# Side-chain swaps in a minibinder against a SnoaL-like protein

The target was a SnoaL-like domain-containing protein. Its binding site spanned strands, helices and loops, and offered a mixture of aromatic, aliphatic and polar groups to a helical minibinder of 78 residues. All structures and outcomes described here were computed, and no affinity was measured.

Target sequence: MPTMPSRATTEVIHQFNKAFVDHDPDLLIGLVGTDCVMEAIQPAPEGERVEGGGACLAFWQALAEDHATQFEPEQIDIAGDRATIRWRYRFGAGETDYVRGVNLMRVADGVIVEALGYSKTPASEAVPLATTIGA

Starting binder: SAIEEFEEKLEENPFGFSQIFVDFVRENGLRFDSVDEVIEYLRENDPPESFVRYVKRELFLLEISSGGFEAILKKARR

This is the structural model for those sequences.
């Protein structure tokens, strides 16, 4: 274990994750920096880019309120002002109704200033892999 | 049918799912409030179950990428 990551960074990330675990958008108020930027996991190749604290907050609050999906943190690694959040999102009761991903976070002065999302891509039995590779 | 055309476009370019789905909704004047409603609609054409699972997974990826299902379709309402 690192001896002391910033207490503010750890607290920010914990509260951020809790907003999605508990579907509580109010936990996000005050966590998002004025100049925050984020990149969503889709669409390829870049993911949707959201710029500005207001826009990022609105995006995350809407996601927190979404009861069709359930956020499940797997592991959080803190290194100074940066954090890596490994997660899964569950979207049904089936054993494989989830997607796994990671958020690369940066916190400055007690607020989130950057969040870059990446995810694993589900396999598709309906779309031949050879067709997509051969393009 | 509109659903068969949707299937064909996805087979030709599966990486274009987001735009192909939005175009499908817009071009056919469709309205959905959830992933489940999309799936119910697709089942009217009796598609292979593997196609249904593929679309369901892609739509939920878009849902978490957009901040909720409603946000996916804001662009389609033009």
């Amino acid at each position: 274990m690192p001896t002391m990551p910033s207490r503010a960074t750890t607290e920010v990330i914990h509260q951020f994750n809790k907003a999605f675990v508990d579907h509580d958008p109010d936990l996000l108020i005050g966590l998002v920096g004025t100049d925050c930027v984020m990149e969503a996991i889709q669409p390829a190749p870049e993911g949707e880019r959201v710029e500005g604290g207001g826009a990022c907050l609105a995006f995350w609050q809407a996601l927190a309120e979404d009861h069709a999906t359930q956020f499940e943190p797997e592991q959080i690694d803190i290194a100074g002002d940066r954090a890596t959040i490994r997660w899964r999102y569950r979207f049904g009761a089936g054993e494989t109704d989830y997607v796994r991903g990671v958020n690369l976070m940066r916190v400055a002065d007690g607020v989130i200033v950057e969040a870059l999302g990446y995810s694993k891509t589900p396999a598709s039995e309906a779309v031949p892999l050879a067709t997509t590779i051969g393009a | 049918s509109a659903i068969e055309e949707f299937e064909e476009k996805l087979e030709e370019n599966p990486f274009g799912f987001s735009q192909i789905f939005v175009d499908f909704v817009r071009e056919n004047g469709l309205r959905f409030d959830s992933v489940d409603e999309v799936i119910e609609y697709l089942r009217e054409n009796d598609p292979p179950e593997s196609f249904v699972r593929y679309v369901k997974r892609e739509l939920f990826l878009l849902e978490i990428s957009s901040g909720g299902f409603e946000a996916i379709l804001k662009k389609a309402r033009r």

Each variant was compared with the parent sequence, meaning the best design up to that point. Swaps always refer to the binder.

## S50V+S65V

Variant S50V+S65V gave a large loss of predicted affinity. In the parent, binder Ser50 on helix 4 lay against target Glu125 and Ala126, while Ser65, in the following loop, hydrogen-bonded to the backbone of target Gln42. Valine cannot make that side-chain bond, which may have mattered, but the variant could not be placed reliably on the target.

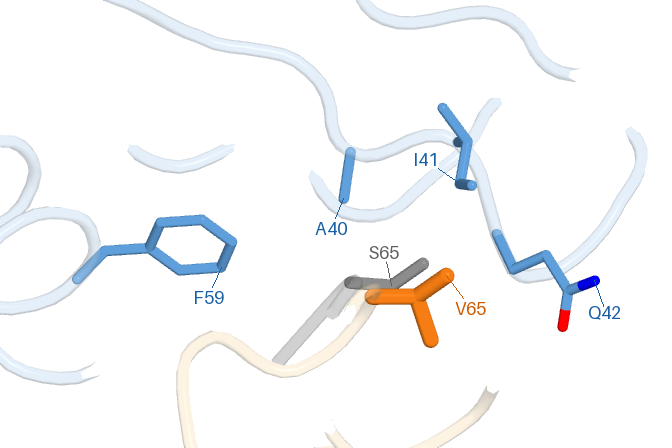
S65V beside target Ile41, Gln42 and Phe59, with the old side chain gray, the new one orange and target residues blue. Here and below, any dashes link polar atoms that lie close in one sampled model; only those that persist from model to model count as bonds in the text.

## S65T+G67V

The S65T+G67V variant was predicted to lose much of its affinity. It too lacked a dependable pose. Threonine retained the hydroxyl of binder Ser65 but added a branch, and valine enlarged Gly67, which had grazed target Phe59 and Leu63. The loop may have had little room for branched residues.

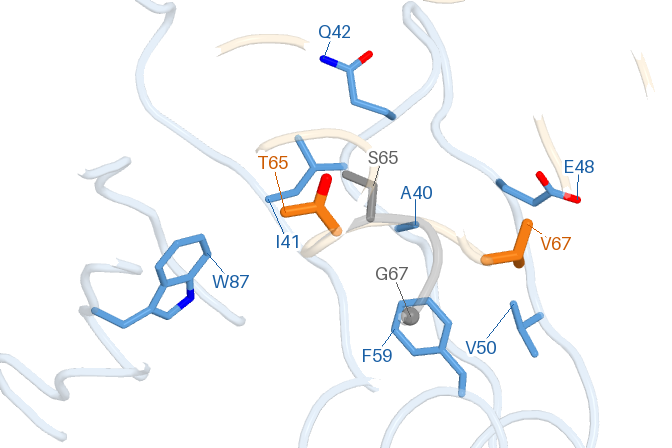
S65T and G67V near target Gln42, Glu48 and Phe59.

## E11R+R57A+L62Y+S66G

According to the prediction, E11R+R57A+L62Y+S66G bound better than the parent sequence, which it replaced. Binder Leu62 had scarcely reached target Gln42, whereas tyrosine hydrogen-bonded to it and packed against both it and Pro43. On binder helix 1, Arg11 gained a bond to the target's Ala126 backbone. Binder Ala57 gave up arginine's bond to the target's Ala123 backbone but still met Phe91 and Pro122, and binder Gly66, like the serine before it, only brushed target Phe59.

Elsewhere, binder Tyr54 reached target Pro122 and Ala123, and binder Ser65 bonded to the target's Ile41 backbone, although binder Arg53 lost its salt bridge to target Glu125. No single swap could be credited.

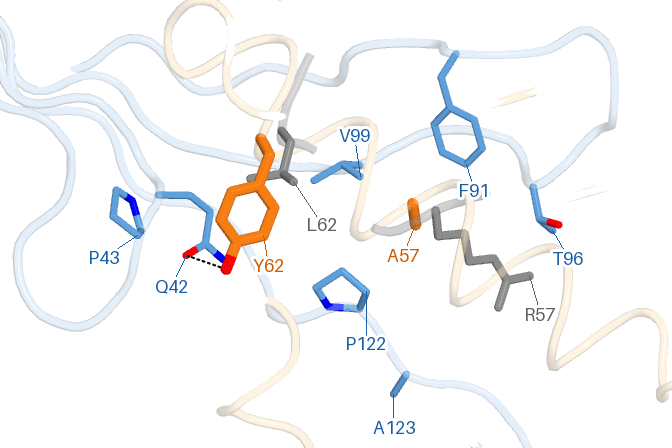
R57A and L62Y with target Gln42, Pro43, Phe91 and Pro122.

## R11K+G66E

For R11K+G66E, predicted affinity fell. Binder Lys11 rested on target Ala126 without arginine's backbone hydrogen bond. Binder Glu66 reached target Glu48 and Val50, bringing like charges together, and binder Ser65 lost its bond to target Ile41. Either the missing bonds or the repulsion could have been responsible.

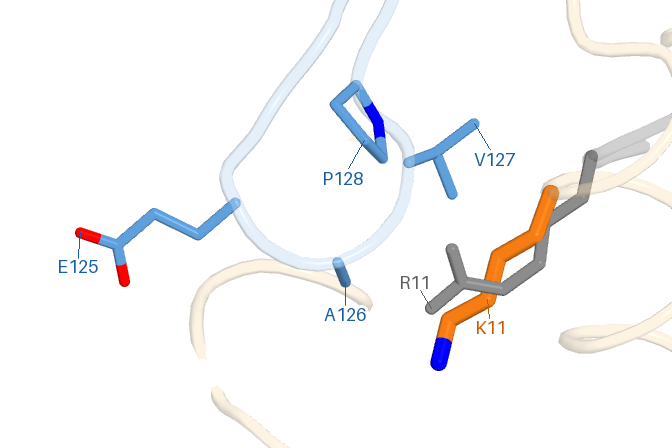
R11K beside target Ala126, Val127 and Pro128.

## K56H+E63Y

The K56H+E63Y variant gained affinity in the model and became the parent sequence. Binder Glu63 had held no lasting contact, but tyrosine packed against target Leu63 and hydrogen-bonded to Asp66. A ring bearing a hydroxyl plausibly suited this pairing of a hydrophobic and an acidic residue. Binder His56 kept lysine's contact with target Phe91, and binder Arg53 reached target Thr96.

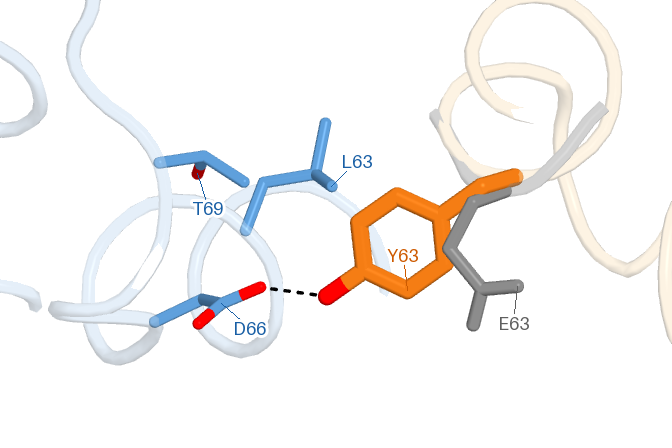
E63Y with target Leu63, Asp66 and Thr69.

## Y63E+G66S

The prediction had Y63E+G66S binding worse than the parent sequence. Restoring glutamate at binder position 63 removed the packing on target Leu63 and the bond to Asp66. Binder Ser66 met target Glu48, which glycine had only skimmed. The result supported a role for the tyrosine without isolating it.

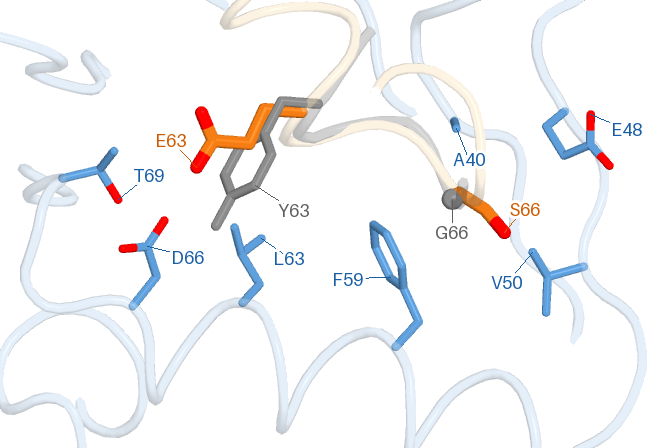
G66S and Y63E near target Glu48, Phe59, Leu63 and Asp66.

## Y54F+A57G

Variant Y54F+A57G led to a steep drop in predicted affinity. Without its hydroxyl, the ring at binder position 54 kept target Pro122 and Val127 but lost Ala123. Binder Gly57 made only faint contact with target Phe91 and Pro122, where alanine had packed. Glycine may have both left a gap and destabilized helix 4.

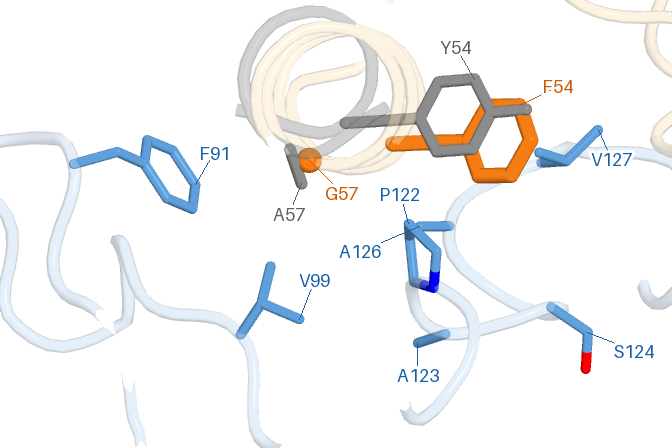
Y54F and A57G with target Phe91, Pro122, Ala123 and Val127.

## E7A+A71K

The E7A+A71K variant was predicted to gain affinity, and both swaps were carried forward. On binder helix 5, Ala71 had made no persistent contact, whereas lysine formed a salt bridge with target Glu48. Binder position 7 remained peripheral, although nearby Arg11 now packed against target Leu129. Charge complementarity was a likely, though unseparated, contributor.

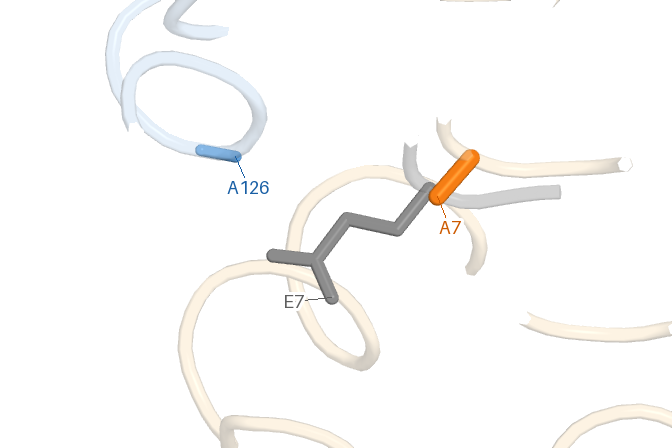
E7A near target Ala126.

## D46G+F51L

According to the prediction, D46G+F51L bound far worse than the parent sequence. Binder loop position 46 had no stable target contact before or after, and leucine lost only the marginal contact of binder Phe51 with target Ala126. These contacts did not explain so large a loss. The binder's fold or seating may have shifted, since its Arg11 left target Leu129 and its Arg53 left target Phe91 and Thr96.

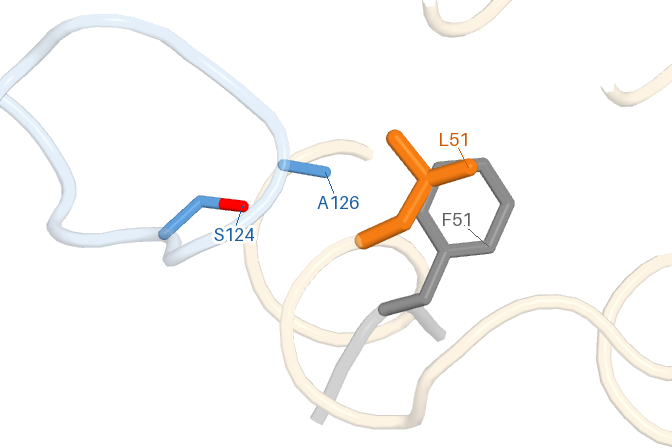
F51L near target Ser124 and Ala126.

## F51I+E58V+Y62D

Variant F51I+E58V+Y62D showed a loss of predicted affinity. Binder Asp62 hardly reached target Gln42, forfeiting tyrosine's hydrogen bond and its packing there and on Pro43. Binder Val58 met target Pro122 as glutamate had. Binder Ile51 sat closer to target Ala126 than phenylalanine had, and new backbone bonds formed nearby, but these evidently did not compensate.

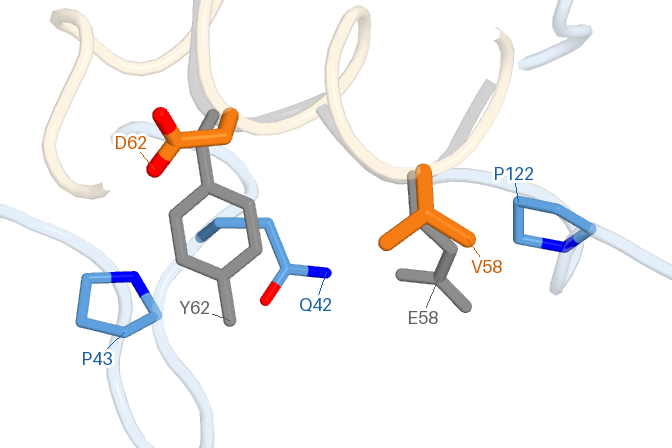
Y62D and E58V with target Gln42, Pro43 and Pro122.

## F51N+F60M

The F51N+F60M variant lost a great deal of affinity in the model. Binder Phe60 had lain among target Thr69, Tyr89, Phe91 and Val99, and methionine kept only Thr69 and Phe91. A flexible chain probably filled this partly aromatic patch less well than a ring. Binder Asn51 gained a bond to the target's Ser124 backbone, but losing Phe51 may have carried its own cost.

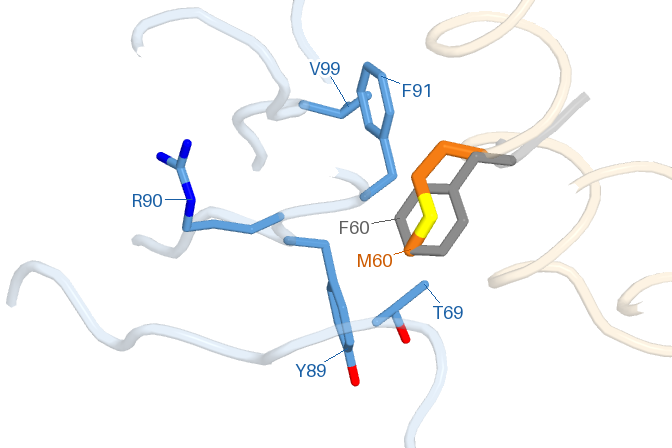
F60M among target Thr69, Tyr89, Phe91 and Val99.

## A57G+Y62F

The prediction placed A57G+Y62F far below the parent sequence in binding. Binder Phe62 preserved the packing on target Gln42 and Pro43 but could not hydrogen-bond to Gln42. Binder Gly57 again loosened the contact with target Phe91 and Pro122. Because A57G had already accompanied a large loss, the value of the hydroxyl remained uncertain.

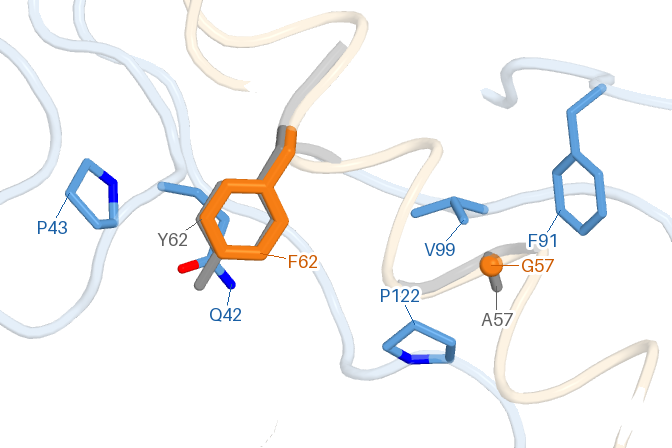
Y62F and A57G with target Gln42, Pro43, Phe91 and Pro122.

## E8D+S50T+A57S+I64V

With E8D+S50T+A57S+I64V, predicted affinity fell sharply. No trustworthy pose emerged. In the parent, binder Glu8 had grazed target Ala130, and binder Ser50 had rested on target Ala126. Serine made binder position 57 polar beside target Phe91 and Pro122, while valine shortened binder Ile64, which had packed against target Leu63 and Tyr89. Weaker hydrophobic packing was one possible cause.

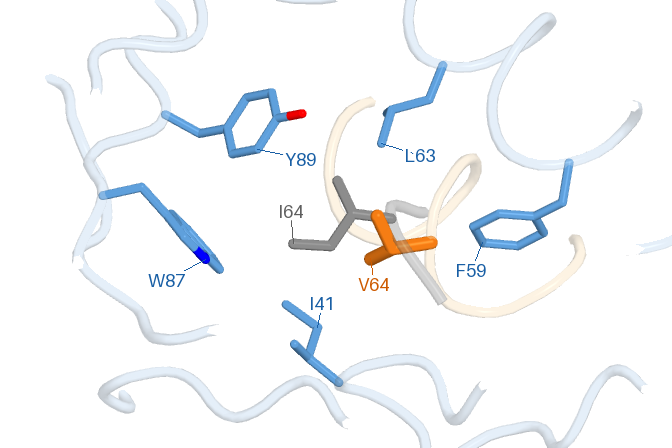
I64V near target Phe59, Leu63, Trp87 and Tyr89.

## E4A+E58Q+G68A

The E4A+E58Q+G68A variant gained predicted affinity and became the parent sequence. The contacts offered little explanation. Binder position 4 stayed clear of the target, Gln58 met target Pro122 as glutamate had, and binder Ala68 only brushed target Gln42, Pro43 and Glu48. Alanine may have steadied helix 5 relative to glycine, and removing negative charge may have suited an acidic target.

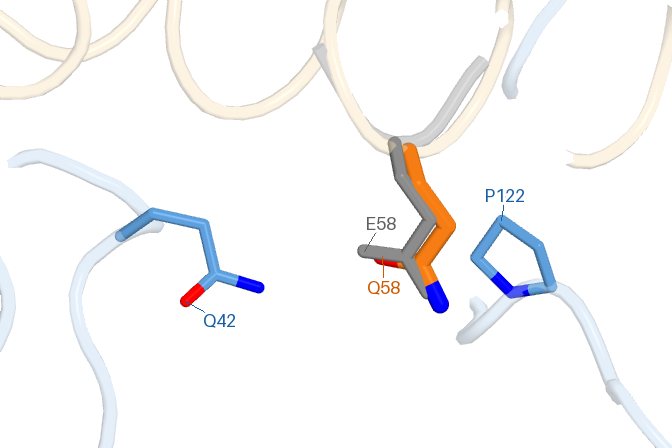
E58Q with target Gln42 and Pro122.

## L10H+Y62T

According to the prediction, L10H+Y62T bound much worse than the parent sequence. Binder Thr62 offered a hydroxyl but lacked tyrosine's reach, losing the bond to target Gln42 and the packing on Pro43. Binder Leu10 had no regular target contact, and histidine merely grazed target Val127. Since the variant with aspartate at position 62 had suffered less, disruption of the binder's own packing by L10H may have contributed.

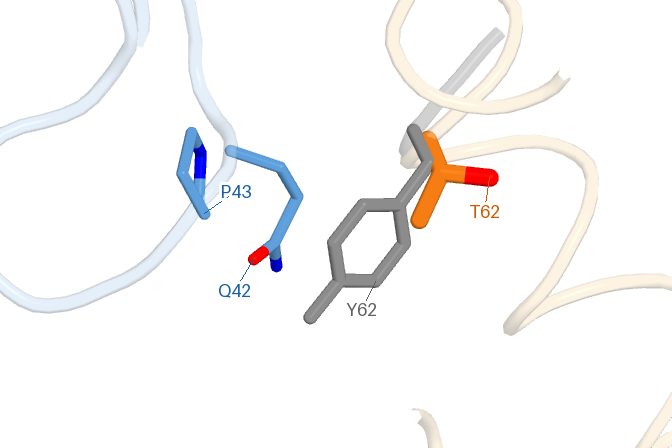
Y62T beside target Gln42 and Pro43.

## R11Q+F51W+A57V+I64L

Variant R11Q+F51W+A57V+I64L produced a large loss of predicted affinity. Binder Gln11 gave up arginine's packing on target Pro128 and Leu129, and binder Leu64 traded target Leu63 for Trp87 while keeping Tyr89. Binder Trp51 newly packed against target Val127, Pro128 and Ile133, and binder Val57 added target Val99. Extra hydrophobic contact was therefore no guarantee of a gain, perhaps because the larger residues strained the fit.

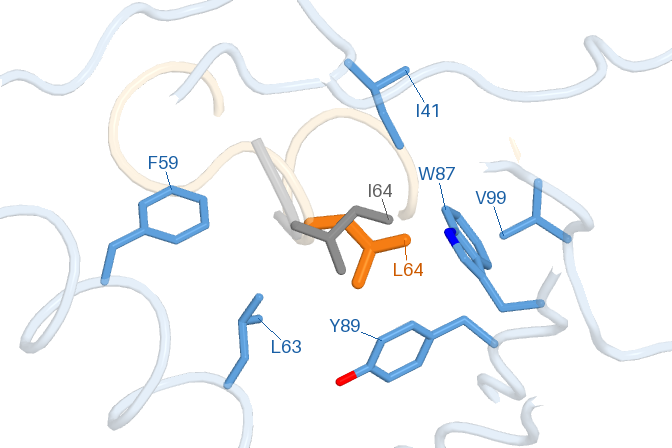
I64L among target Leu63, Trp87 and Tyr89.

## F51A+R53V+A68K

The F51A+R53V+A68K variant was predicted to lose affinity heavily. Its position on the target was unresolved. Binder Arg53 had packed against target Phe91 and hydrogen-bonded to Thr96, a combination valine could not reproduce. The other swaps removed the ring of binder Phe51, near target Val127, and put a long, charged chain at binder position 68, near target Gln42 and Pro43. Any of these could have unseated the binder.

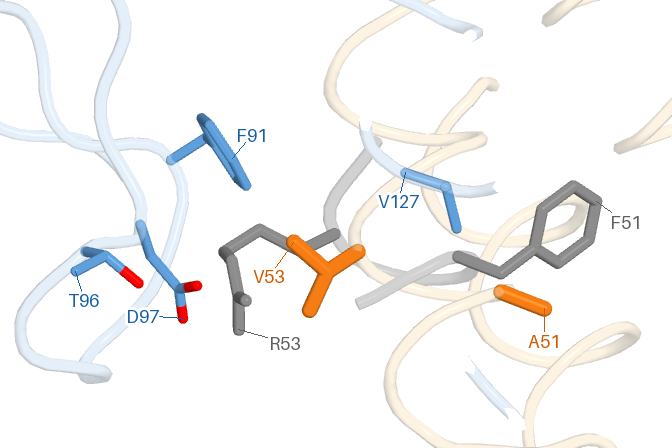
R53V and F51A, laid onto the parent's pose, near target Phe91, Thr96 and Val127.

## R11N+Y63F

In the prediction, R11N+Y63F bound less well than the parent sequence. The shorter binder Asn11 lost arginine's packing on target Pro128 and Leu129. Binder Phe63 lay against target Asp66 with no hydroxyl to bond to it and no longer packed against target Leu63. Binder Tyr54 also left target Val127. Both swaps plausibly contributed.

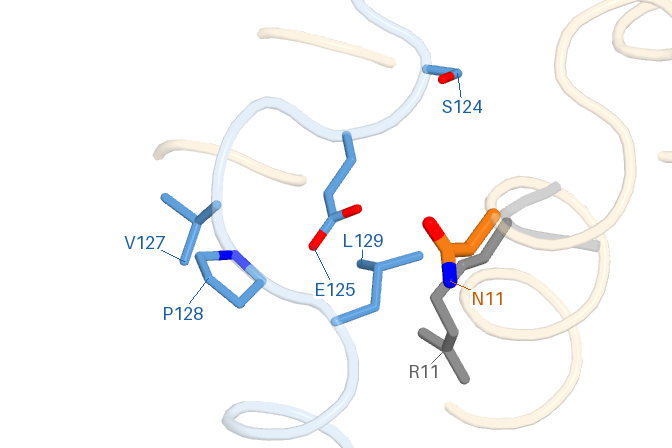
R11N near target Ser124, Pro128 and Leu129.

## The resulting design

The best design carried E4A+E7A+E11R+K56H+R57A+E58Q+L62Y+E63Y+S66G+G68A+A71K. Its interface was modelled with confidence, and its predicted binding was far better than that of the starting binder.

Final binder: SAIAEFAEKLRENPFGFSQIFVDFVRENGLRFDSVDEVIEYLRENDPPESFVRYVHAQLFLYYISGGAFEKILKKARR

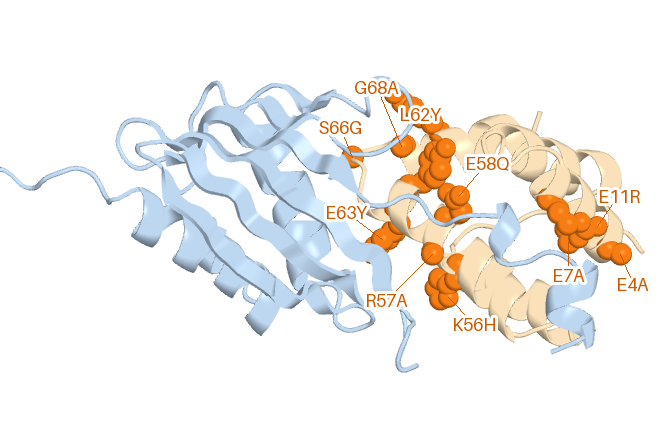
The final complex, with the target pale blue, the binder pale orange and side chains that differ from the start shown as orange spheres.

## What the predictions favored

Binder helix 4 carried most of the interface, although the swaps came in groups and each preference is an inference. The predictions favored a small alanine at position 57, against target Phe91 and Pro122, and hydrophobic Phe60, Leu61 and Ile64 over the patch formed by target Leu63, Tyr89, Phe91 and Val99. Around this center they favored binder tyrosines: Tyr54 along target Pro122 to Val127, Tyr62 bonded to target Gln42, and Tyr63 bonded to target Asp66.

At the edges, long basic side chains were preferred, with binder Arg11 on target Pro128 and Leu129, binder Arg53 on target Phe91 and Thr96, and binder Lys71 paired with target Glu48. The loop after helix 4 fared best with small residues, including Ser65 bonded to the target's Ile41 and Gln42 backbone.

The predictions disfavored glycine, serine or valine at binder position 57, branched residues in that loop, replacement of the interface tyrosines, and acidic residues facing target Glu48 or Asp66. Every variant that replaced binder Phe51 also lost predicted affinity, so this residue appeared worth keeping despite its slight contact with the target.